# Minibinder variants against a Desulfovibrionaceae tautomerase family protein

Target sequence: MPQVRINMIKGRSRAEKLAVSGVVRQAMASALGVPESGTNHRFVEFQREDWILPEGASERFVLIEATLFAGRSSQAKGDFYAAVTAGLTALGVPESDVLIVLIEGPRENWGLRGGQRADLIDMGYRVGV

Starting binder: HLSDEEKEEAKKELRKARKEFSKAMGKLRKLARKAGDRRGYIVASAADFGFSALVDILIEALS

Backbone model:
Amino acid sequence: MPQVRINMIKGRSRAEKLAVSGVVRQAMASALGVPESGTNHRFVEFQREDWILPEGASERFVLIEATLFAGRSSQAKGDFYAAVTAGLTALGVPESDVLIVLIEGPRENWGLRGGQRADLIDMGYRVGV
Amino acid sequence: HLSDEEKEEAKKELRKARKEFSKAMGKLRKLARKAGDRRGYIVASAADFGFSALVDILIEALS
């Protein structure tokens, strides 16, 4: 069950933010096998002066940080990065304004569904894509 | 200051663009499937979604 922080500069409308979340949700499902029922996205918005952006980035910069179970192949991760970038580019975010970071850990690092260790319960999908 | 007629014309063009882009992405998905190109299939699907969402945002802004 990935947790996603979507970091951006303030100024996007609610509709624009939901569209960014939708691109990530679709890419998670198709590239990483994450059911849409497992979506957990939150936005972190910054004043422009509070974020020193990488060289080449603009005010449209989007940093996507996703924390997820380890076990996906490098190829599946690459498919995810490509899909998110393509979806955001088609939404109007320049390719140079997209950065994606995956943070992986073993299932026992998640406590969920009433304080249970995730490695001790059936999550309803496989990680090994 | 767009007139109501100009707004409706712009929305019509945006809907046409969405339809044409989705057709193109659909063709790319078929080609990717035939070639066994999983990444191509996934990328085309994401682009289709993103552009459709952009069009919806623009149409709402004209309403």

All structures and binding outcomes here are computed predictions, and none has been measured.

## Variant 1

The replacements are A to G at position 53 and I to R at position 57. Judged against the starting design, our template for now, they confer greatly diminished predicted binding, with no reliable placement on the target.

In the binder's second helix, A53 grazes target A19 and L91, while I57 rests against target A15 and E16. Glycine can loosen a helix, and arginine swaps a compact hydrophobe for a long, charged chain. Either could be responsible, and neither is kept.

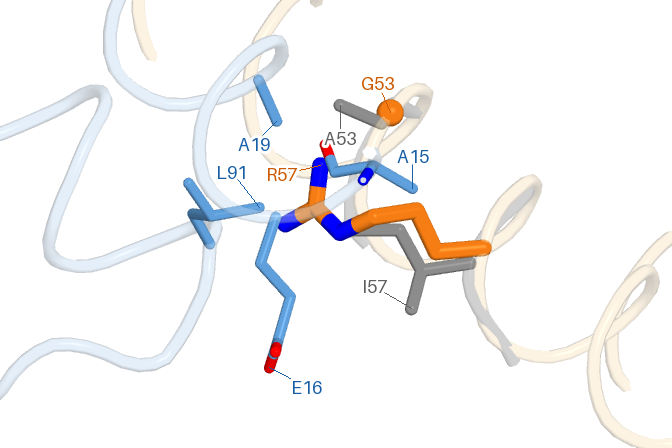
I to R at 57 and A to G at 53, overlaid on the template's pose near target A15, E16, A19 and L91, with old side chains gray, new ones orange and target residues blue. Each close-up shows one of several predicted models, with close polar atoms joined by dashes; the discussion ignores those that don't recur across predictions.

## Variant 2

This combines R to V at position 39, L to M at position 54 and E to H at position 60. The trio severely compromises predicted affinity and leaves the pose uncertain, so the template stays.

Binder R39 lies against target G78 and A82 and forms a salt bridge with D79, which valine cannot do. That is my main suspect, but binder L54's contact with target L91 and binder E60's faint one with target A15 are also in play.

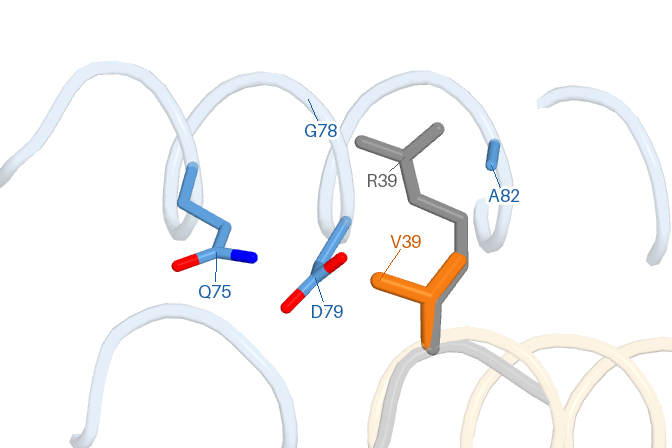
R to V at 39, overlaid on the template's pose near target Q75, G78, D79 and A82.

## Variant 3

What A to L at position 47 does to predicted binding is weaken it drastically. No convincing complex emerges, and alanine stays.

Binder A47 sits against A86 on a target helix. When two methyl side chains meet, the backbones are close, so leucine probably has no room despite being hydrophobic too.

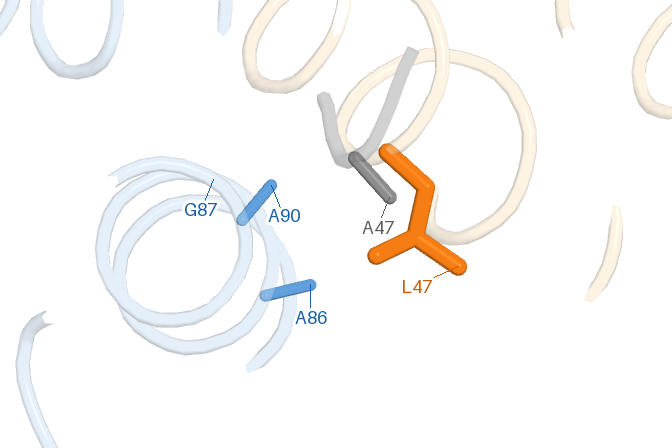
A to L at 47, with target A86, G87 and A90.

## Variant 4

Here we have S to E at position 45 and A to G at position 53. Honestly, this mutant looks like a big improvement in the predictions, and it becomes the template.

Binder S45 only brushes target Q26, whereas the longer E45 hydrogen-bonds to it. Glutamate also suits a helix better than serine does. Binder G53 loses the slight contact with target A19 and keeps the one with L91. The pair cannot be separated here, but glycine's presence in a favorable design points to R57 as the likelier problem in variant 1.

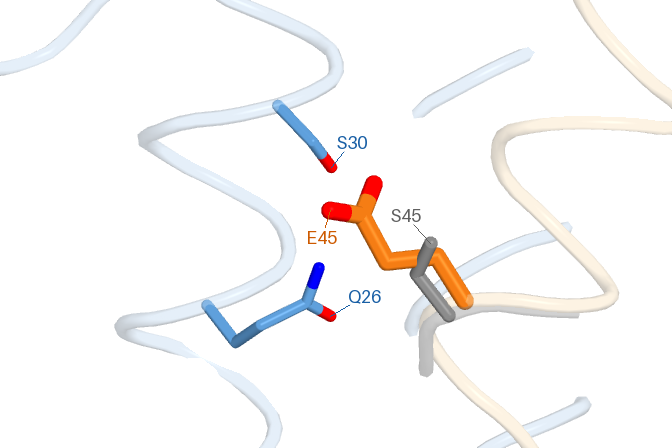
S to E at 45, with target Q26 and S30.

## Variant 5

Judged against the template, F to K at position 49 plus G to N at position 50 confers far weaker predicted binding, with no dependable pose. Both are dropped.

Binder F49 covers target G22, V23 and Q26, where glycine's missing side chain leaves space for a ring. Binder G50 lightly contacts target V23, G87, A90 and L91. Lysine probably covers its patch poorly, and asparagine may crowd a close, nonpolar spot.

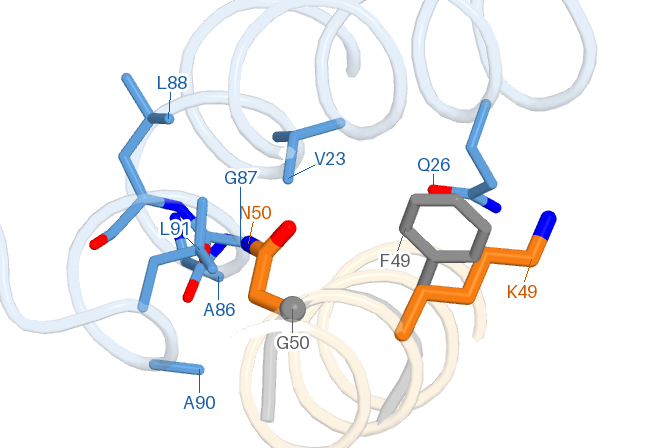
F to K at 49 and G to N at 50, overlaid on the template's pose near target V23, Q26, G87, A90 and L91.

## Variant 6

The E to M replacement at position 45 leaves predicted affinity about the same, so the template keeps glutamate.

Binder M45 skims target Q26 and S30 without the hydrogen bond to Q26. That bond therefore seems dispensable. If position 45 contributed to the earlier gain, a longer, helix-friendly side chain may be what matters.

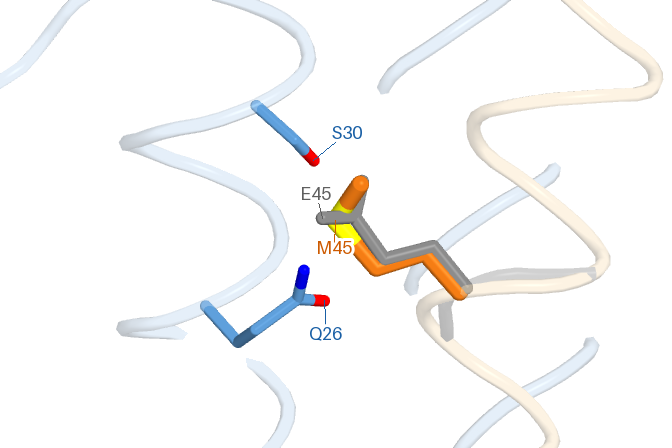
E to M at 45, with target Q26 and S30.

## Variant 7

What I to D at position 42 and E to D at position 45 do to modelled binding is weaken it sharply. The binder finds no clear pose, and neither is retained.

Binder I42 nestles against target S30, A31 and D79. Aspartate would remove that hydrophobic bulk and put a negative charge beside D79. Binder D45 has less reach toward target Q26 than glutamate, and both aspartates are poor helix formers.

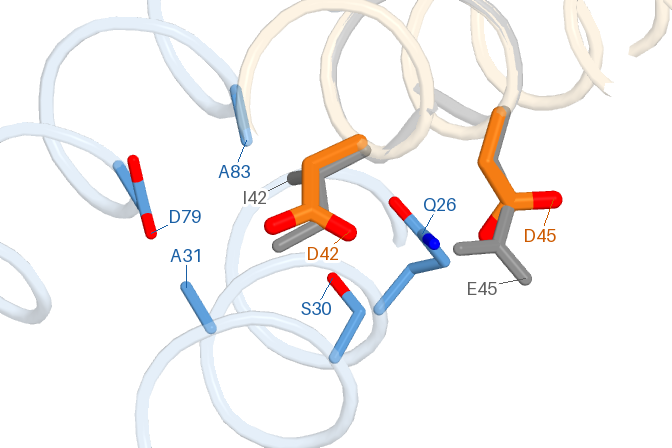
I to D at 42 and E to D at 45, overlaid on the template's pose near target Q26, S30, A31 and D79.

## Variant 8

Next are R to A at position 39 and F to I at position 51. Honestly, the mutant looks like a long step backward computationally, with no trustworthy pose, and the template stands.

Alanine gives up binder R39's salt bridge to target D79 and its reach across G78 and A82. Binder F51 has only a glancing contact with target A90, though it could support the binder's own fold. Suspicion falls on losing R39 again, without a single replacement to confirm it.

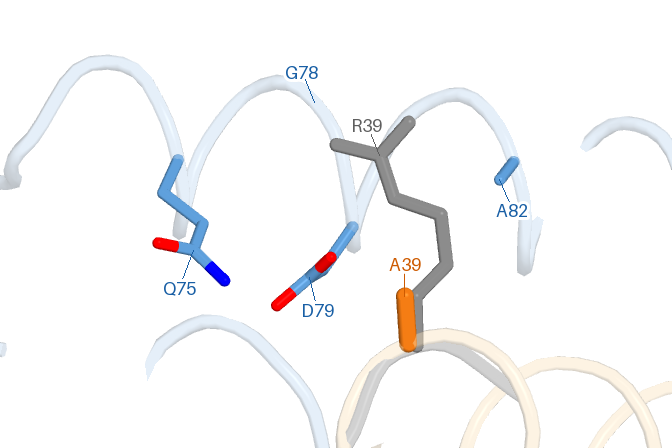
R to A at 39, with target Q75, G78, D79 and A82.

## Variant 9

Judged against the template, L to R at position 54 confers improved predicted binding, and it is carried forward.

Binder L54 leans on target L91. R54 keeps that contact and extends to G92 in the adjoining loop. No salt bridge appears, so a plausible explanation is that arginine's hydrocarbon stem does leucine's job while reaching farther, with its charged tip free to meet water.

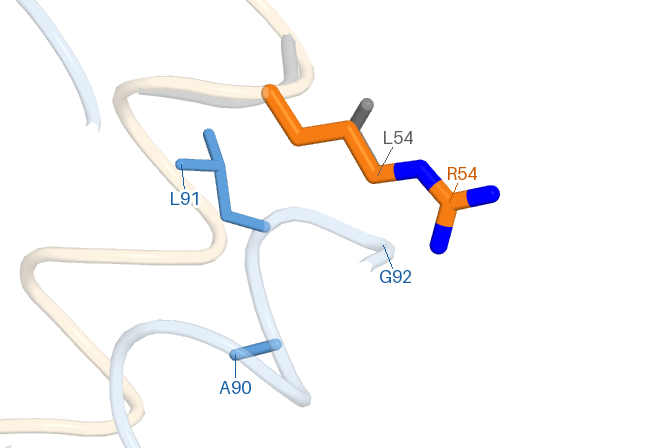
L to R at 54, with target A90, L91 and G92.

## Variant 10

The replacements are I to H at position 42, A to M at position 47 and R to Y at position 54. Together they badly compromise predicted affinity, the pose becomes unreliable, and all are discarded.

Histidine puts a polar ring where binder I42 meets target S30, A31 and D79. Tyrosine is stiffer than the arginine lying along target L91 and G92. Methionine enlarges binder A47, now just grazing target A86, G87 and A90, and may crowd that spot as leucine seemed to.

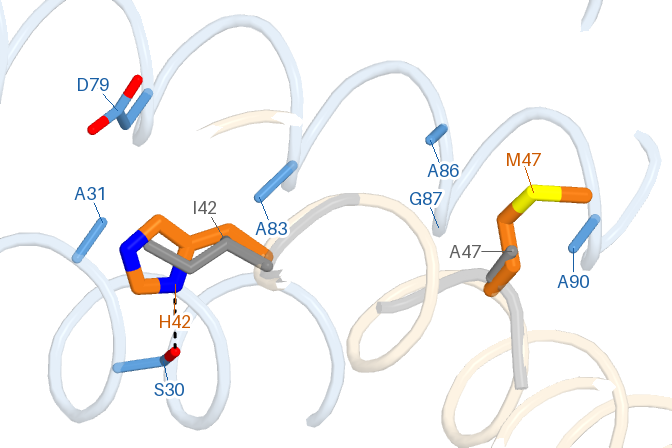
I to H at 42 and A to M at 47, with target S30, A31, D79, A86, G87 and A90.

## Variant 11

What G to A at position 53 and E to D at position 60 do to predicted binding is leave it essentially as is. The template is unchanged.

Binder A53 regains a light contact with target A19 alongside L91, and neither acid at binder position 60 engages the target consistently. Unless the effects cancel, glycine and alanine are interchangeable at 53, which makes position 45 the likelier source of the gain in variant 4.

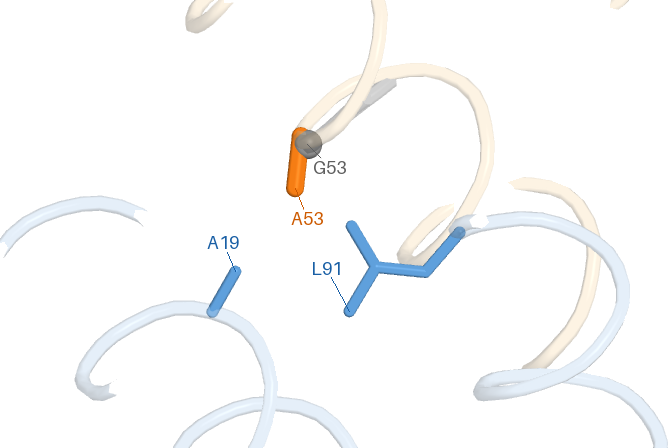
G to A at 53, with target A19 and L91.

## Variant 12

This one has I to L at position 42, G to A at position 53 and I to V at position 57. Honestly, it looks like an improvement in predicted binding, and all three enter the template.

Binder L42 still meets target S30, A31 and D79, V57 still meets A15 and E16, and A53 adds its slight contact with A19. Elsewhere, binder V43 gains contact with target A86, while binder R38 loses its hydrogen bond to the target's S30 backbone. A subtly better seating is possible, but the contacts do not clearly explain the gain or single out a replacement.

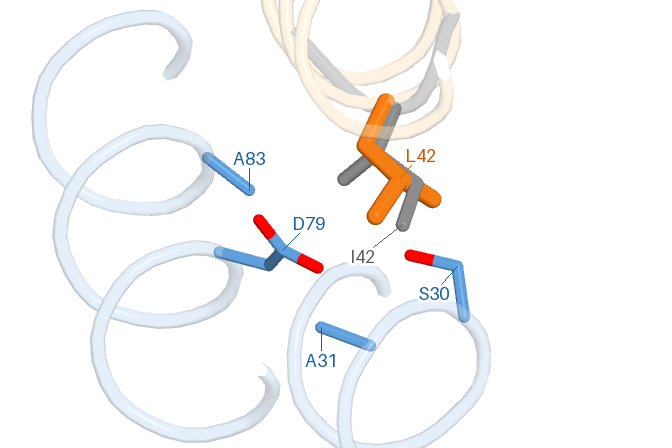
I to L at 42, with target S30, A31, D79 and A83.

## Variant 13

Judged against the template, A to R at position 46 confers greatly diminished predicted binding and no credible pose. Alanine is retained.

Binder A46 sits directly against target A83, another close meeting of alanines. Arginine probably cannot fit there, and burying its charge would add a further cost.

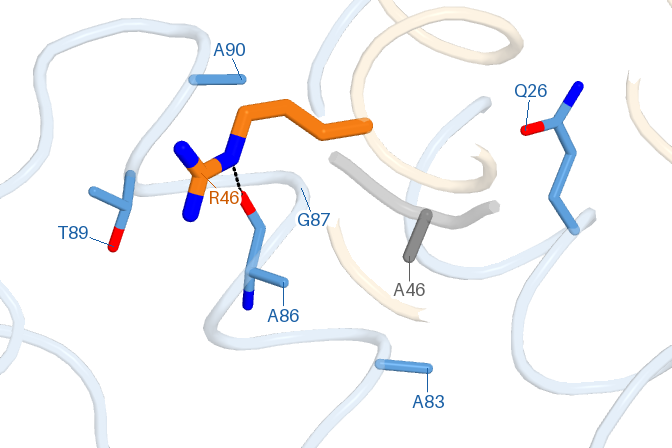
A to R at 46, with target Q26, A83, A86, G87 and A90.

## Variant 14

The combination of R to L at position 38, L to Q at position 42 and V to E at position 57 heavily compromises predicted affinity. Its placement is unresolved, so the template stays.

Binder R38 forms a salt bridge with target D79 and hydrogen-bonds to the A31 backbone, and leucine can do neither. Binder Q42 makes the contact with target S30, A31 and D79 more polar, while binder E57 brings like charge toward target E16. Any of these could hurt.

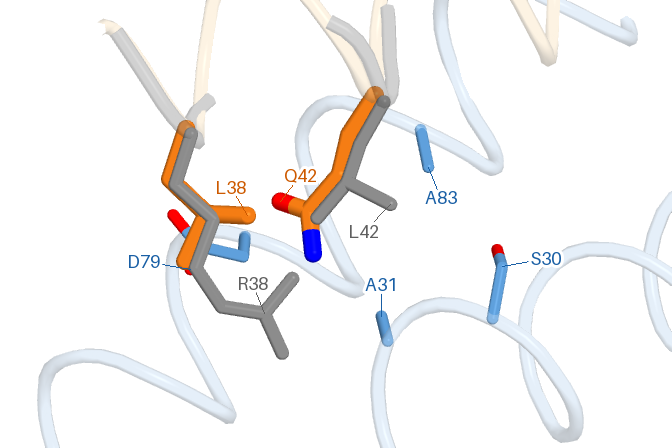
L to Q at 42 and R to L at 38, overlaid on the template's pose near target S30, A31, D79 and A83.

## Variant 15

What A to F at position 53 does to predicted binding is weaken it, so it is not kept.

Binder A53 only skims target A19 and L91. F53 presses against A19 and G22 instead, and binder E45 gains a hydrogen bond to target S30. These added contacts do not explain the loss. Since glycine and alanine both work, the ring may be forcing a less comfortable fit.

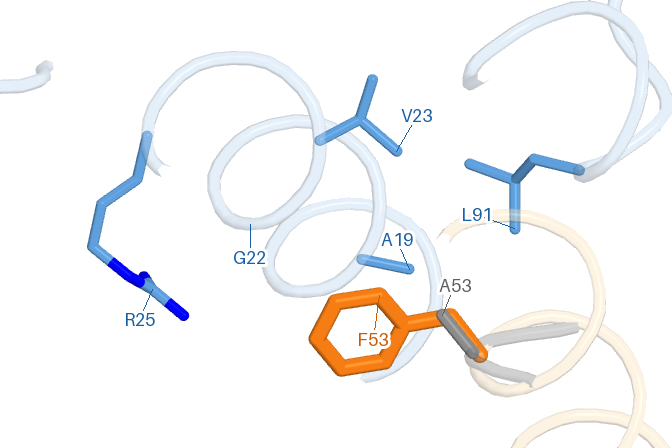
A to F at 53, with target A19, G22, V23, R25 and L91.

## Variant 16

Here are L to H at position 42, G to W at position 50 and V to R at position 57. Honestly, this mutant looks like a major step backward in the modelling, with no settled pose, and none is adopted.

Tryptophan seems far too large for binder G50's place near target V23, G87, A90 and L91. Binder H42 and R57 also displace the aliphatic side chains facing target A31 and A15, respectively. Both appeared in earlier unfavorable combinations, so the blame cannot be assigned.

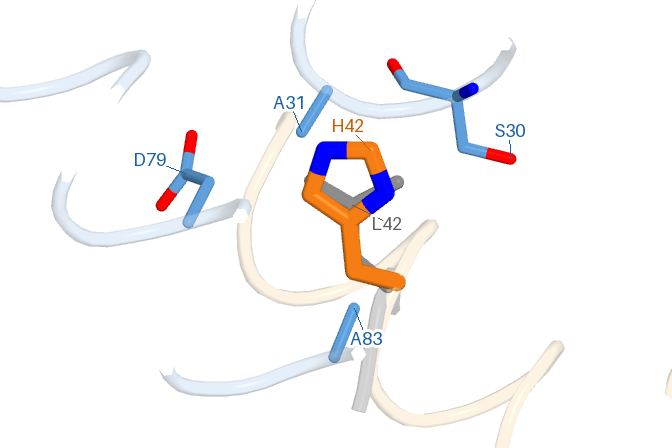
L to H at 42, with target S30, A31, D79 and A83.

## Variant 17

Judged against the template, L to V at position 42, A to T at position 46 and A to E at position 47 confer much poorer predicted binding. No firm pose emerges, and the template holds.

Binder V42 may fall short of filling the space by target S30, A31 and D79. Binder T46 adds a branch against target A83, and binder E47 brings bulk and charge toward target A86, G87 and A90. Crowding would fit the earlier results at 46 and 47.

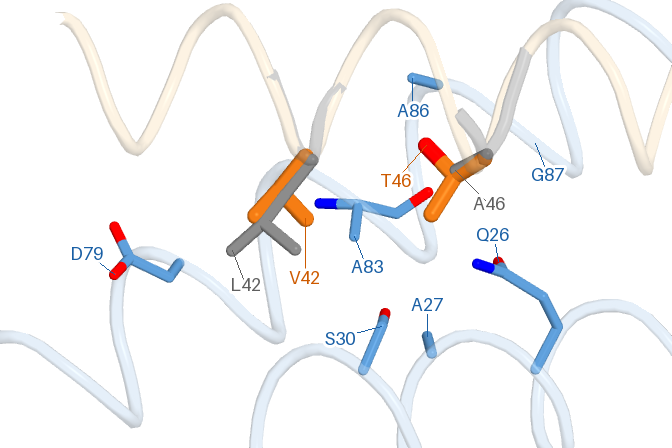
L to V at 42 and A to T at 46, overlaid on the template's pose near target S30, D79, A83 and A86.

## Variant 18

The E to K replacement at position 45 spares predicted affinity, with no real gain, so glutamate remains.

In this template, binder E45 only brushes target Q26 and S30, while K45 rests against S30. Glutamate, methionine and lysine all serve, suggesting that length or helix preference matters more here than charge.

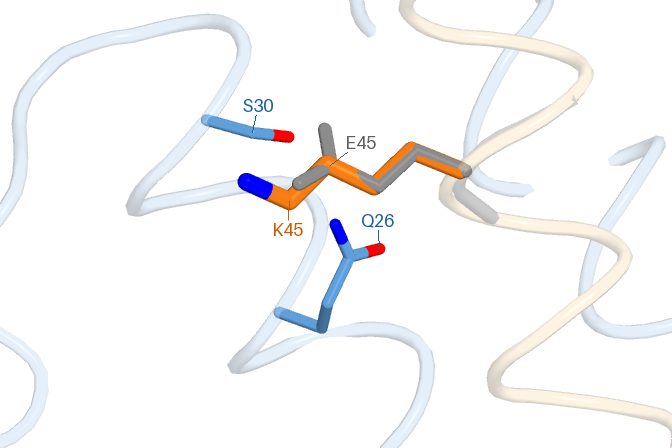
E to K at 45, with target Q26 and S30.

## What this target wants

The best design is variant 12, with a confidently modelled interface and far better predicted binding than the start. It carries I to L at position 42, S to E at position 45, L to R at position 54 and I to V at position 57.

Final binder: HLSDEEKEEAKKELRKARKEFSKAMGKLRKLARKAGDRRGYLVAEAADFGFSARVDVLIEALS

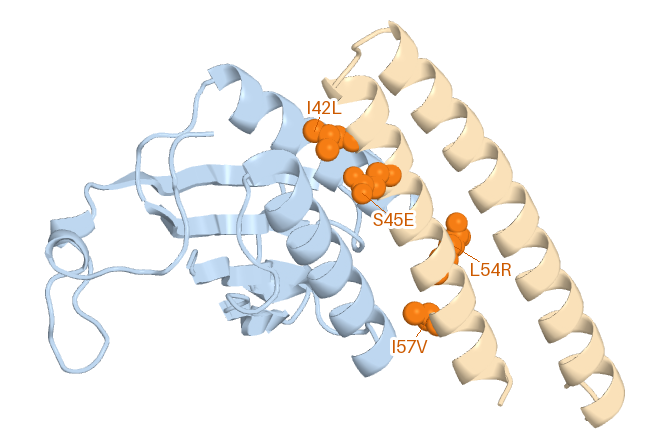
The whole final complex, with the target pale blue, the binder pale orange and side chains that differ from the start as orange spheres.

The predictions favor one binder helix lying closely across target helices rich in alanine and glycine. At one end, binder R38 and R39 pair with target D79, and L42 and V43 supply aliphatic contacts with target A31, A82 and A86. Binder F49 covers target G22, V23 and Q26. At the other end, binder R54 lies along target L91, and V57 meets target A15 and E16.

They also favor small side chains at binder positions 46, 47, 50 and 53, and a long, helix-friendly one of any charge at 45. The clearest things to avoid are bulky replacements at 46, 47 and 53, each unfavorable on its own. Losing R38, R39 or F49, enlarging G50, or putting polar groups at 42 or 57 also looks risky, although that evidence comes only from combined replacements.